Substitutions in a minibinder against a DUF507 domain-containing protein

The target is a DUF507 domain-containing protein from unclassified Nitrospirota.

Target sequence: MKLSKERISFISKELVNKLIERKYVEPLIPKEQFVSRFEHIITDELMLEDKINQEVKELLKVYEKEIDKGDIDYSKMFNMIKNKLIKERGVVL

Starting binder sequence: MSRRERERREWRSFERVFLAIALRAPEAGEAANGNPSALYRLARIALRKVEFILEFGFRLSPGVSPRQIALAIYRFLYRRLLDEDWRRAA

Structure prediction before any mutation:
Amino acid sequence: MKLSKERISFISKELVNKLIERKYVEPLIPKEQFVSRFEHIITDELMLEDKINQEVKELLKVYEKEIDKGDIDYSKMFNMIKNKLIKERGVVL
Amino acid sequence: MSRRERERREWRSFERVFLAIALRAPEAGEAANGNPSALYRLARIALRKVEFILEFGFRLSPGVSPRQIALAIYRFLYRRLLDEDWRRAA
Repeated sequence: MKLSKERISFISKELVNKLIERKYVEPLIPKEQFVSRFEHIITDELMLEDKINQEVKELLKVYEKEIDKGDIDYSKMFNMIKNKLIKERGVVL
Repeated sequence: MSRRERERREWRSFERVFLAIALRAPEAGEAANGNPSALYRLARIALRKVEFILEFGFRLSPGVSPRQIALAIYRFLYRRLLDEDWRRAA
């Protein structure tokens, strides 16, 4: 994860307080629940590429024997699958 | 259909338009020089937070549009994430 957990928590708290202070939103439940949810959203977005890379690695494990035979370059296949997943899911990395 | 459901549909159909608008903002011009992908990720975070606000325990104040909130969140995150750590990681 590219940012520390403590930093994400700080940014999330600041964001929630700012939205309330500027009167963009009215909280209907305790702020702590929103801060925790915002932390989750930021964390998920920052980890999106890592999650995709791990999924590609797991897919390539299924074809490990074919790769070991030298028929396909691992890096080339990794990038091909990664680009396909990015396109299918509408993700921007 | 409730007002909240209509607003959520607008945000889902707005995502592509919002990303195009965010790329035209003055802050986007600075970031686009170096990293357009970072801009799209920040805009997606902003959109997901507005969707969360619409679905959970917050209510939009009268006269505030989802677009205003998304841009405010985007600008806040840009200054906190891109200027500090996000730019190095992207």

Every structure and binding outcome described here comes from computation rather than experiment.

The first mutant changes binder phenylalanine 58 to leucine, alanine 72 to glycine and isoleucine 73 to asparagine, and ranks worse than the starting design, which serves as the reference. In the reference, Phe58 contacts target Ile20, Val25, Pro27 and Phe34, Ala72 meets target Tyr24, and Ile73 covers target Leu15 and Leu19. The mutant cannot be placed reliably on the target. Glycine may loosen the binder's third helix, and asparagine probably suits the two leucines poorly.

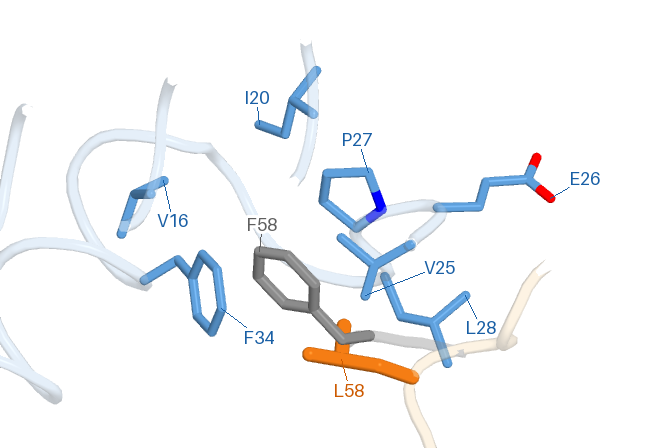
Phenylalanine 58 to leucine near target Val25, Pro27 and Phe34, with the old side chain gray, the new one orange and target residues blue. In every panel, a dashed line is a polar contact in that particular model; the text follows the consensus of the predictions, so the two can differ.

Changing arginine 41 to tyrosine, arginine 59 to lysine and aspartate 85 to valine is predicted to be harmful. In the reference's strand, Arg59 makes a backbone hydrogen bond and a salt bridge with target Glu26 and touches target Leu28, while binder Arg41 and Asp85 only graze the target. The mutant's binding mode is uncertain, leaving the loss unexplained.

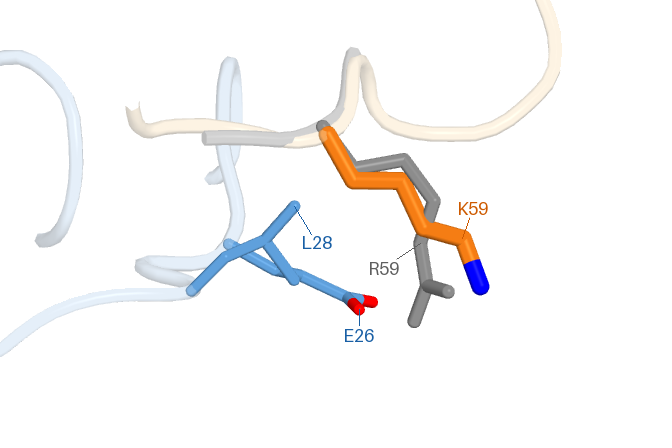
Arginine 59 to lysine beside target Glu26 and Leu28.

Serine 37 to tyrosine, alanine 72 to serine and arginine 80 to alanine together give a predicted loss. Binder Arg80 originally lies against target Ile11 and pairs with target Glu14, a salt bridge that alanine cannot make. The other substitutions add bulk near target Val92 and Leu93 and polarity beside target Tyr24. Without a dependable complex, any of the three could be responsible.

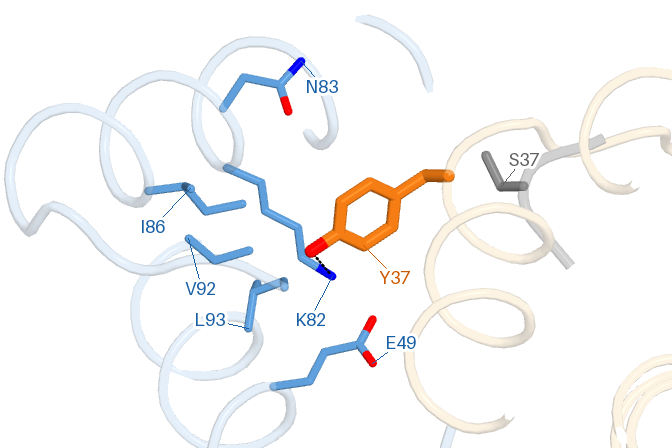
Serine 37 to tyrosine near target Ile86, Val92 and Leu93.

A mutant with phenylalanine 52 to tyrosine, glycine 57 to alanine and leucine 81 to asparagine is less likely to bind, by the model. In the reference, Phe52 rests on target Phe34, Arg37 and Phe38, Gly57 hydrogen-bonds to the backbone of target Leu28 and Ile29, and Leu81 meets target Leu3. The new contacts are unresolved, but added polarity at two largely hydrophobic sites, or strain at position 57, could be costly.

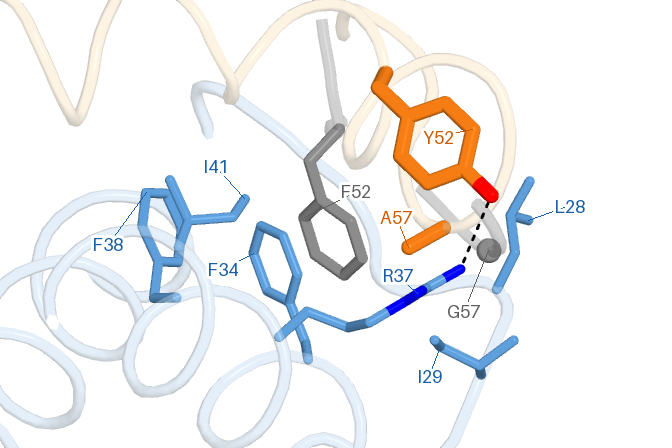
Glycine 57 to alanine and phenylalanine 52 to tyrosine, with target Leu28, Ile29, Phe34 and Phe38.

Arginine 48 to methionine with valine 64 to leucine is expected to reduce affinity. Binder Arg48 contacts target Ile41 and forms a salt bridge with target Asp44, while Val64, in a binder loop, touches target Tyr24. The mutant has no trustworthy placement. Losing the charge pair is a plausible cause, although the larger loop residue may contribute.

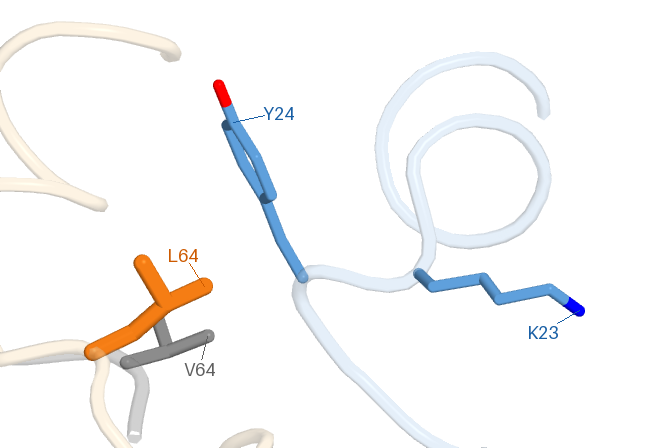
Valine 64 to leucine beside target Lys23 and Tyr24.

The combination of serine 37 to asparagine, glycine 57 to asparagine and aspartate 85 to glycine ranks worse. Of these binder residues, only Gly57 is closely engaged in the reference, through the backbone of target Leu28 and Ile29. The end of the second helix may need a conformation that glycine adopts easily, but the mutant complex is too uncertain to confirm this.

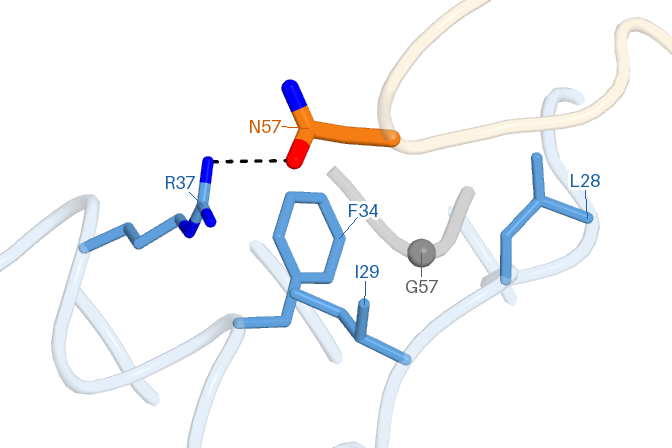
Glycine 57 to asparagine near target Leu28, Ile29 and Phe34.

Alanine 38 to aspartate with lysine 49 to methionine produces a large predicted gain. Binder Lys49 sits on the second helix among target Leu15, Phe38, Ile41 and Ile42, and methionine contacts the same hydrophobic residues without carrying a charge into them. That relief probably matters, although the substitutions are not tested separately. Binder Asp38 also reaches target Met1, where alanine had no stable contact, and binder Arg41 gains a hydrogen bond to the backbone of target Val92. The salt bridge from binder Glu84 to target Arg7 disappears. This mutant becomes the reference.

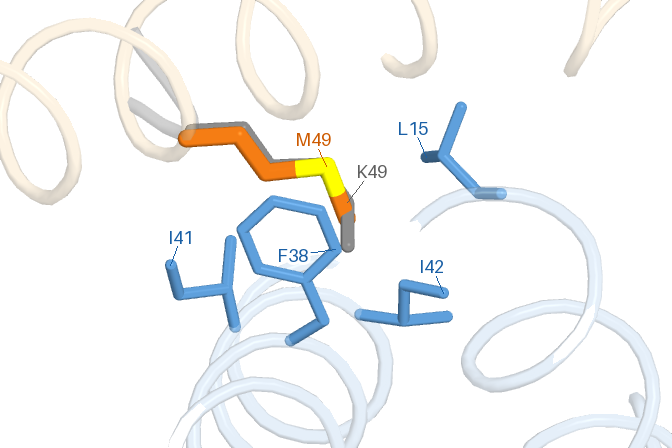
Lysine 49 to methionine among target Leu15, Phe38, Ile41 and Ile42.

Changing arginine 41 to glutamine and serine 61 to tryptophan is predicted to be harmless. Binder position 41 trades a salt bridge with target Glu45 and a hydrogen bond to target Val92 for bonds to the backbone of target Met1 and Glu45. Binder Trp61 loses serine's hydrogen bond to target Lys23, but spreads over target Lys23, Tyr24 and Val25 and retains the backbone pairing with Tyr24. These exchanges appear to balance, and neither is kept.

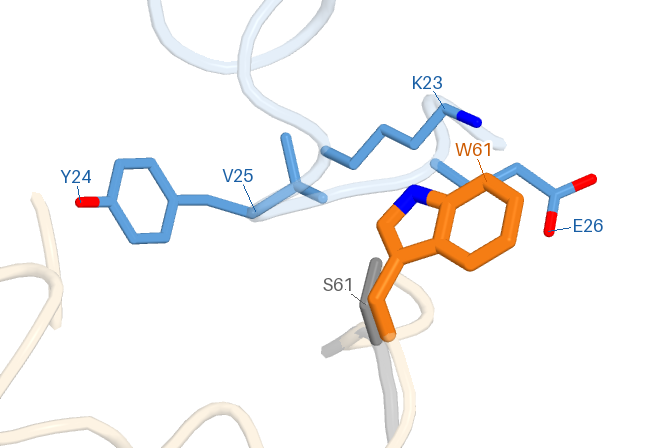
Serine 61 to tryptophan beside target Lys23, Tyr24 and Val25.

Arginine 41 to leucine with alanine 90 to glutamine leaves expected affinity about the same. Binder Leu41 touches target Met1 and Glu45 without arginine's polar bonds, and binder position 90 has no lasting contact in either form. The bonds of Arg41 therefore seem dispensable. The reference is unchanged.

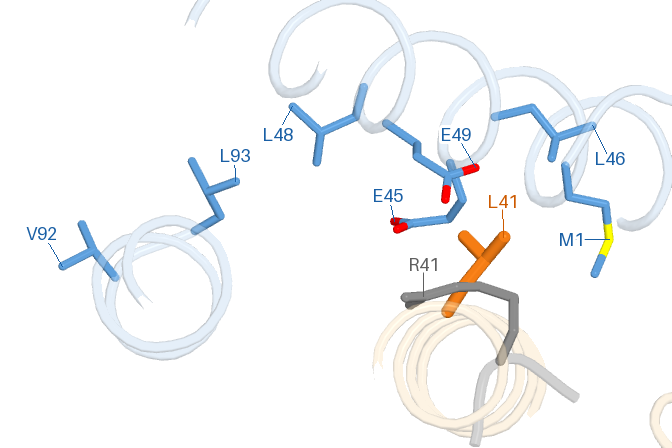
Arginine 41 to leucine near target Met1, Glu45 and Val92.

Tyrosine 40 to leucine, isoleucine 69 to phenylalanine and leucine 81 to tryptophan together rank far worse. Binder Leu40 gives up tyrosine's contact with target Val92. Binder Phe69 extends beyond target Tyr24 to Leu19 and Val25, while binder Trp81 keeps target Met1 and Leu3 but exchanges Ile11 for Ile42 and Leu46. Binder Arg80 also loses a backbone hydrogen bond to target Arg7. The larger rings may shift the third helix out of its fit, though no single substitution can be blamed.

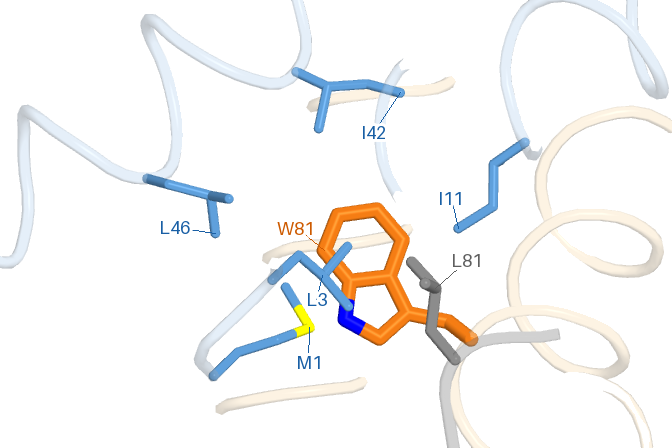
Leucine 81 to tryptophan among target Met1, Leu3, Ile11, Ile42 and Leu46.

The mutant carrying arginine 44 to glutamine, phenylalanine 52 to methionine and arginine 59 to lysine ranks about level with the reference and is not retained. Binder Gln44 stays against target Glu45 without the salt bridge. Binder Met52 keeps target Phe34 and Arg37 and adds Phe38 and Ile41, suggesting that a flexible hydrophobic chain can stand in for the ring. Binder Lys59 preserves the backbone bond with target Glu26.

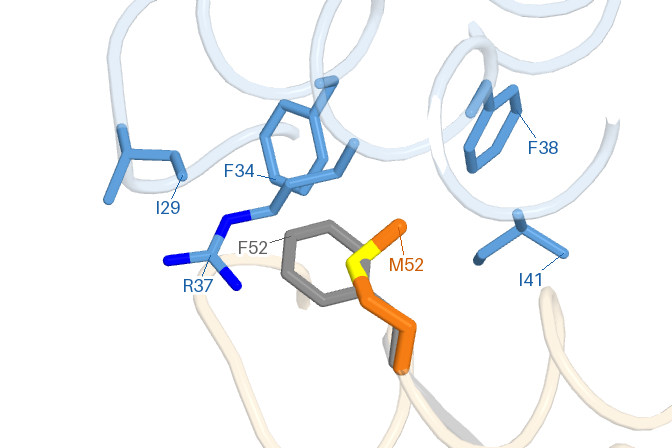
Phenylalanine 52 to methionine against target Phe34, Arg37, Phe38 and Ile41.

Phenylalanine 58 to leucine with isoleucine 73 to leucine is predicted to be neutral, so the reference stands. Binder Leu58 maintains contact with target Phe34 and adds Pro27 and Leu28, while binder Leu73 still covers target Leu15 and Leu19. Both sites remain hydrophobic. This tolerance suggests that the first mutant's loss owes more to Gly72 or Asn73 than to Leu58, although the backgrounds differ.

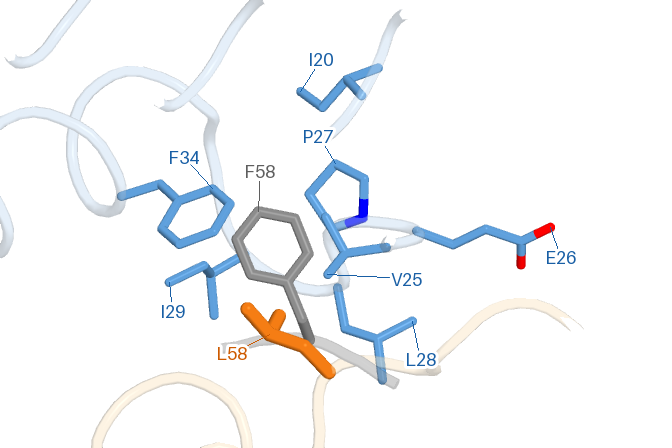
Phenylalanine 58 to leucine near target Pro27, Leu28 and Phe34.

Changing leucine 54 to valine, phenylalanine 56 to glutamate and phenylalanine 58 to alanine is expected to enhance affinity. Binder Phe56 has no stable partner, whereas Glu56 forms a salt bridge with target Arg37. The small Ala58 still touches target Phe34 and also meets Val25, and binder Phe52 regains target Phe38. Binder position 54 stays out of steady contact. The new charge pair and a closer fit of the strand may both contribute, and all three substitutions pass into the new reference.

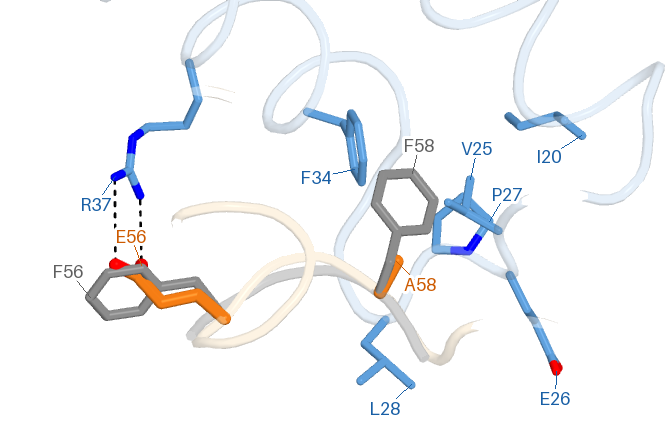
Phenylalanine 58 to alanine and phenylalanine 56 to glutamate, with target Val25, Phe34 and Arg37.

Isoleucine 73 to leucine with leucine 77 to methionine brings no clear predicted change and is not carried forward. Binder Leu73 retains target Leu15 and Leu19, and binder Met77 reaches target Leu15 where leucine only brushed target Ile11. Lost contacts elsewhere, including binder Ile53 with target Val25, may offset the addition.

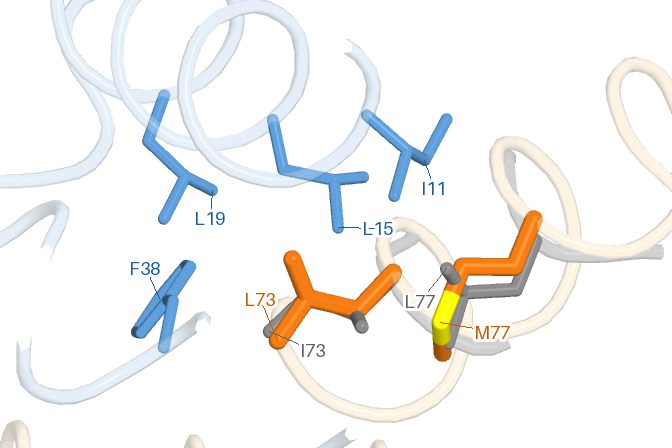
Isoleucine 73 to leucine and leucine 77 to methionine near target Ile11, Leu15 and Leu19.

With arginine 41 to leucine and alanine 58 to glycine, the binder is about as likely to bind as the reference, by the model. Leu41 again replaces polar bonds with contact against target Met1 and Glu45. Gly58 loses alanine's packing against target Val25 and Phe34, implying that a side chain here contributes little. Neither substitution is adopted.

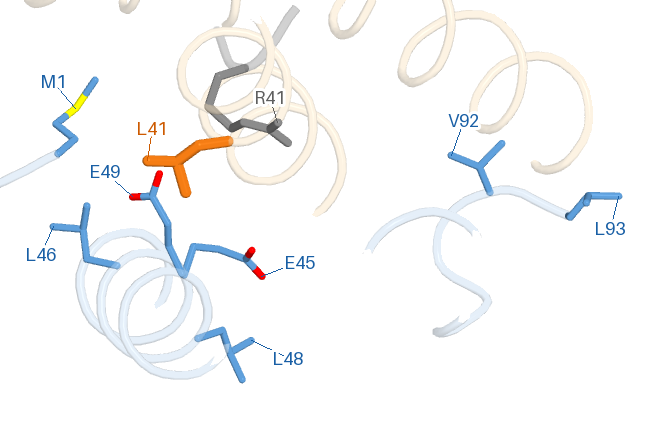
Arginine 41 to leucine beside target Met1, Glu45 and Glu49.

Phenylalanine 52 to methionine, leucine 60 to alanine and phenylalanine 76 to alanine are jointly predicted to be harmful. Binder Met52 keeps target Phe34, Arg37 and Phe38 but loses Ile29, and binder position 60 remains peripheral. Binder Phe76 spans target Glu14, Leu15 and Lys18, whereas alanine scarcely reaches Leu15. Since Met52 is tolerated in an earlier mutant, removal of the Phe76 ring is the likeliest cause, though it is not isolated.

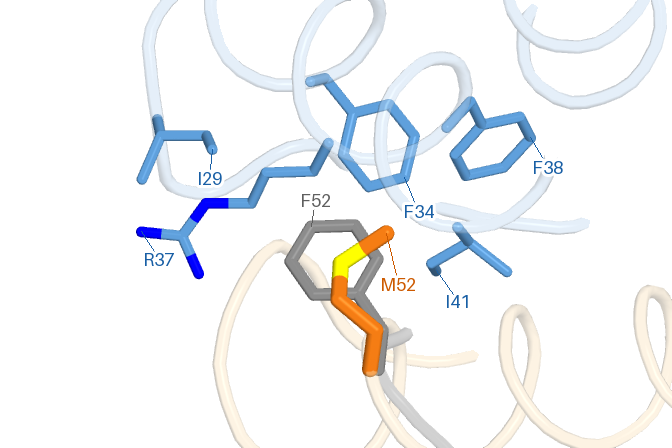
Phenylalanine 52 to methionine with target Ile29, Phe34, Arg37 and Phe38.

Arginine 41 to leucine, isoleucine 69 to leucine and arginine 79 to aspartate leave the ranking essentially unchanged. Binder Leu41 lies against target Glu45 and Glu49 without arginine's bonds, and binder Leu69 keeps target Tyr24 while adding Val25. The charge reversal at binder position 79 is probably tolerated because neither residue consistently engages the target. The reference is retained.

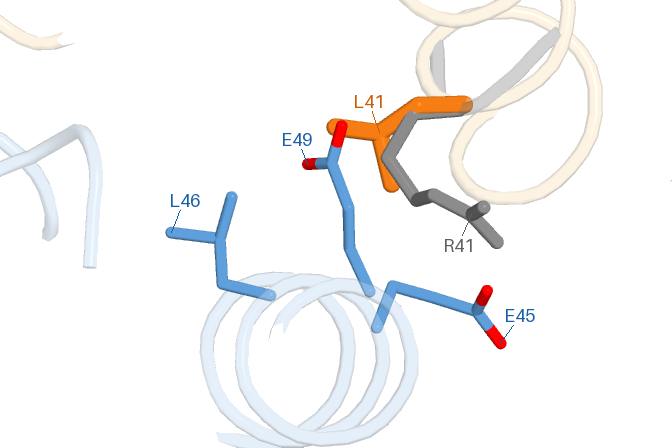
Arginine 41 to leucine near target Glu45, Leu46 and Glu49, with the old binder superimposed on the new pose.

The best design combines alanine 38 to aspartate, lysine 49 to methionine, leucine 54 to valine, phenylalanine 56 to glutamate and phenylalanine 58 to alanine. It ranks far better than the starting design, and its interface is predicted with confidence.

Final binder sequence: MSRRERERREWRSFERVFLAIALRAPEAGEAANGNPSDLYRLARIALRMVEFIVEEGARLSPGVSPRQIALAIYRFLYRRLLDEDWRRAA

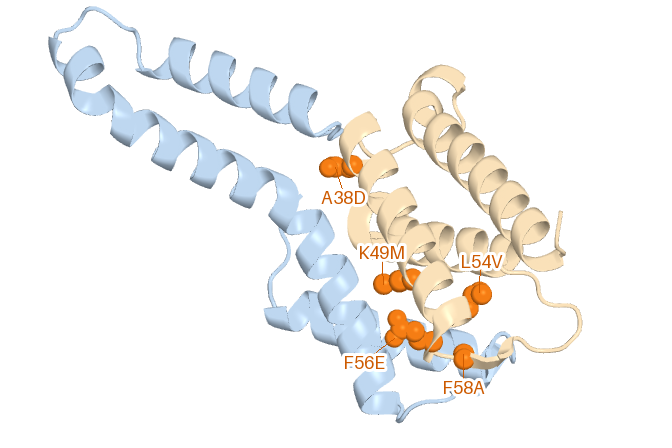
The final complex, with the target pale blue, the binder pale orange and side chains that differ from the start as orange spheres.

Against this target, the predictions favor a hydrophobic center on the binder. Met49 occupies the site formed by target Leu15, Phe38, Ile41 and Ile42, while binder Ile53 and either phenylalanine or methionine at 52 cover target Phe34 and Phe38. On the binder's third helix, the favored residues are isoleucine or leucine at 69 and 73, facing target Tyr24, Leu15 and Leu19, phenylalanine at 76 across target Glu14, Leu15 and Lys18, and leucine at 81 beside target Met1, Leu3 and Ile11.

Around that center, the favored design pairs binder Glu56 with target Arg37, binder Arg48 with target Asp44 and Glu45, and binder Arg80 with target Glu14, and sets binder Asp38 against target Met1. Binder Gly57, Arg59 and Ser61 form backbone hydrogen bonds with target Leu28, Glu26 and Tyr24, respectively. Binder positions 41 and 58 accept varied side chains. Although the evidence comes from combined substitutions, the predictions argue against a charge at 49, polar residues at 73 or 81, large rings at 69 and 81, replacement of Gly57, and loss of the Phe76 ring or the charges at 48 and 80.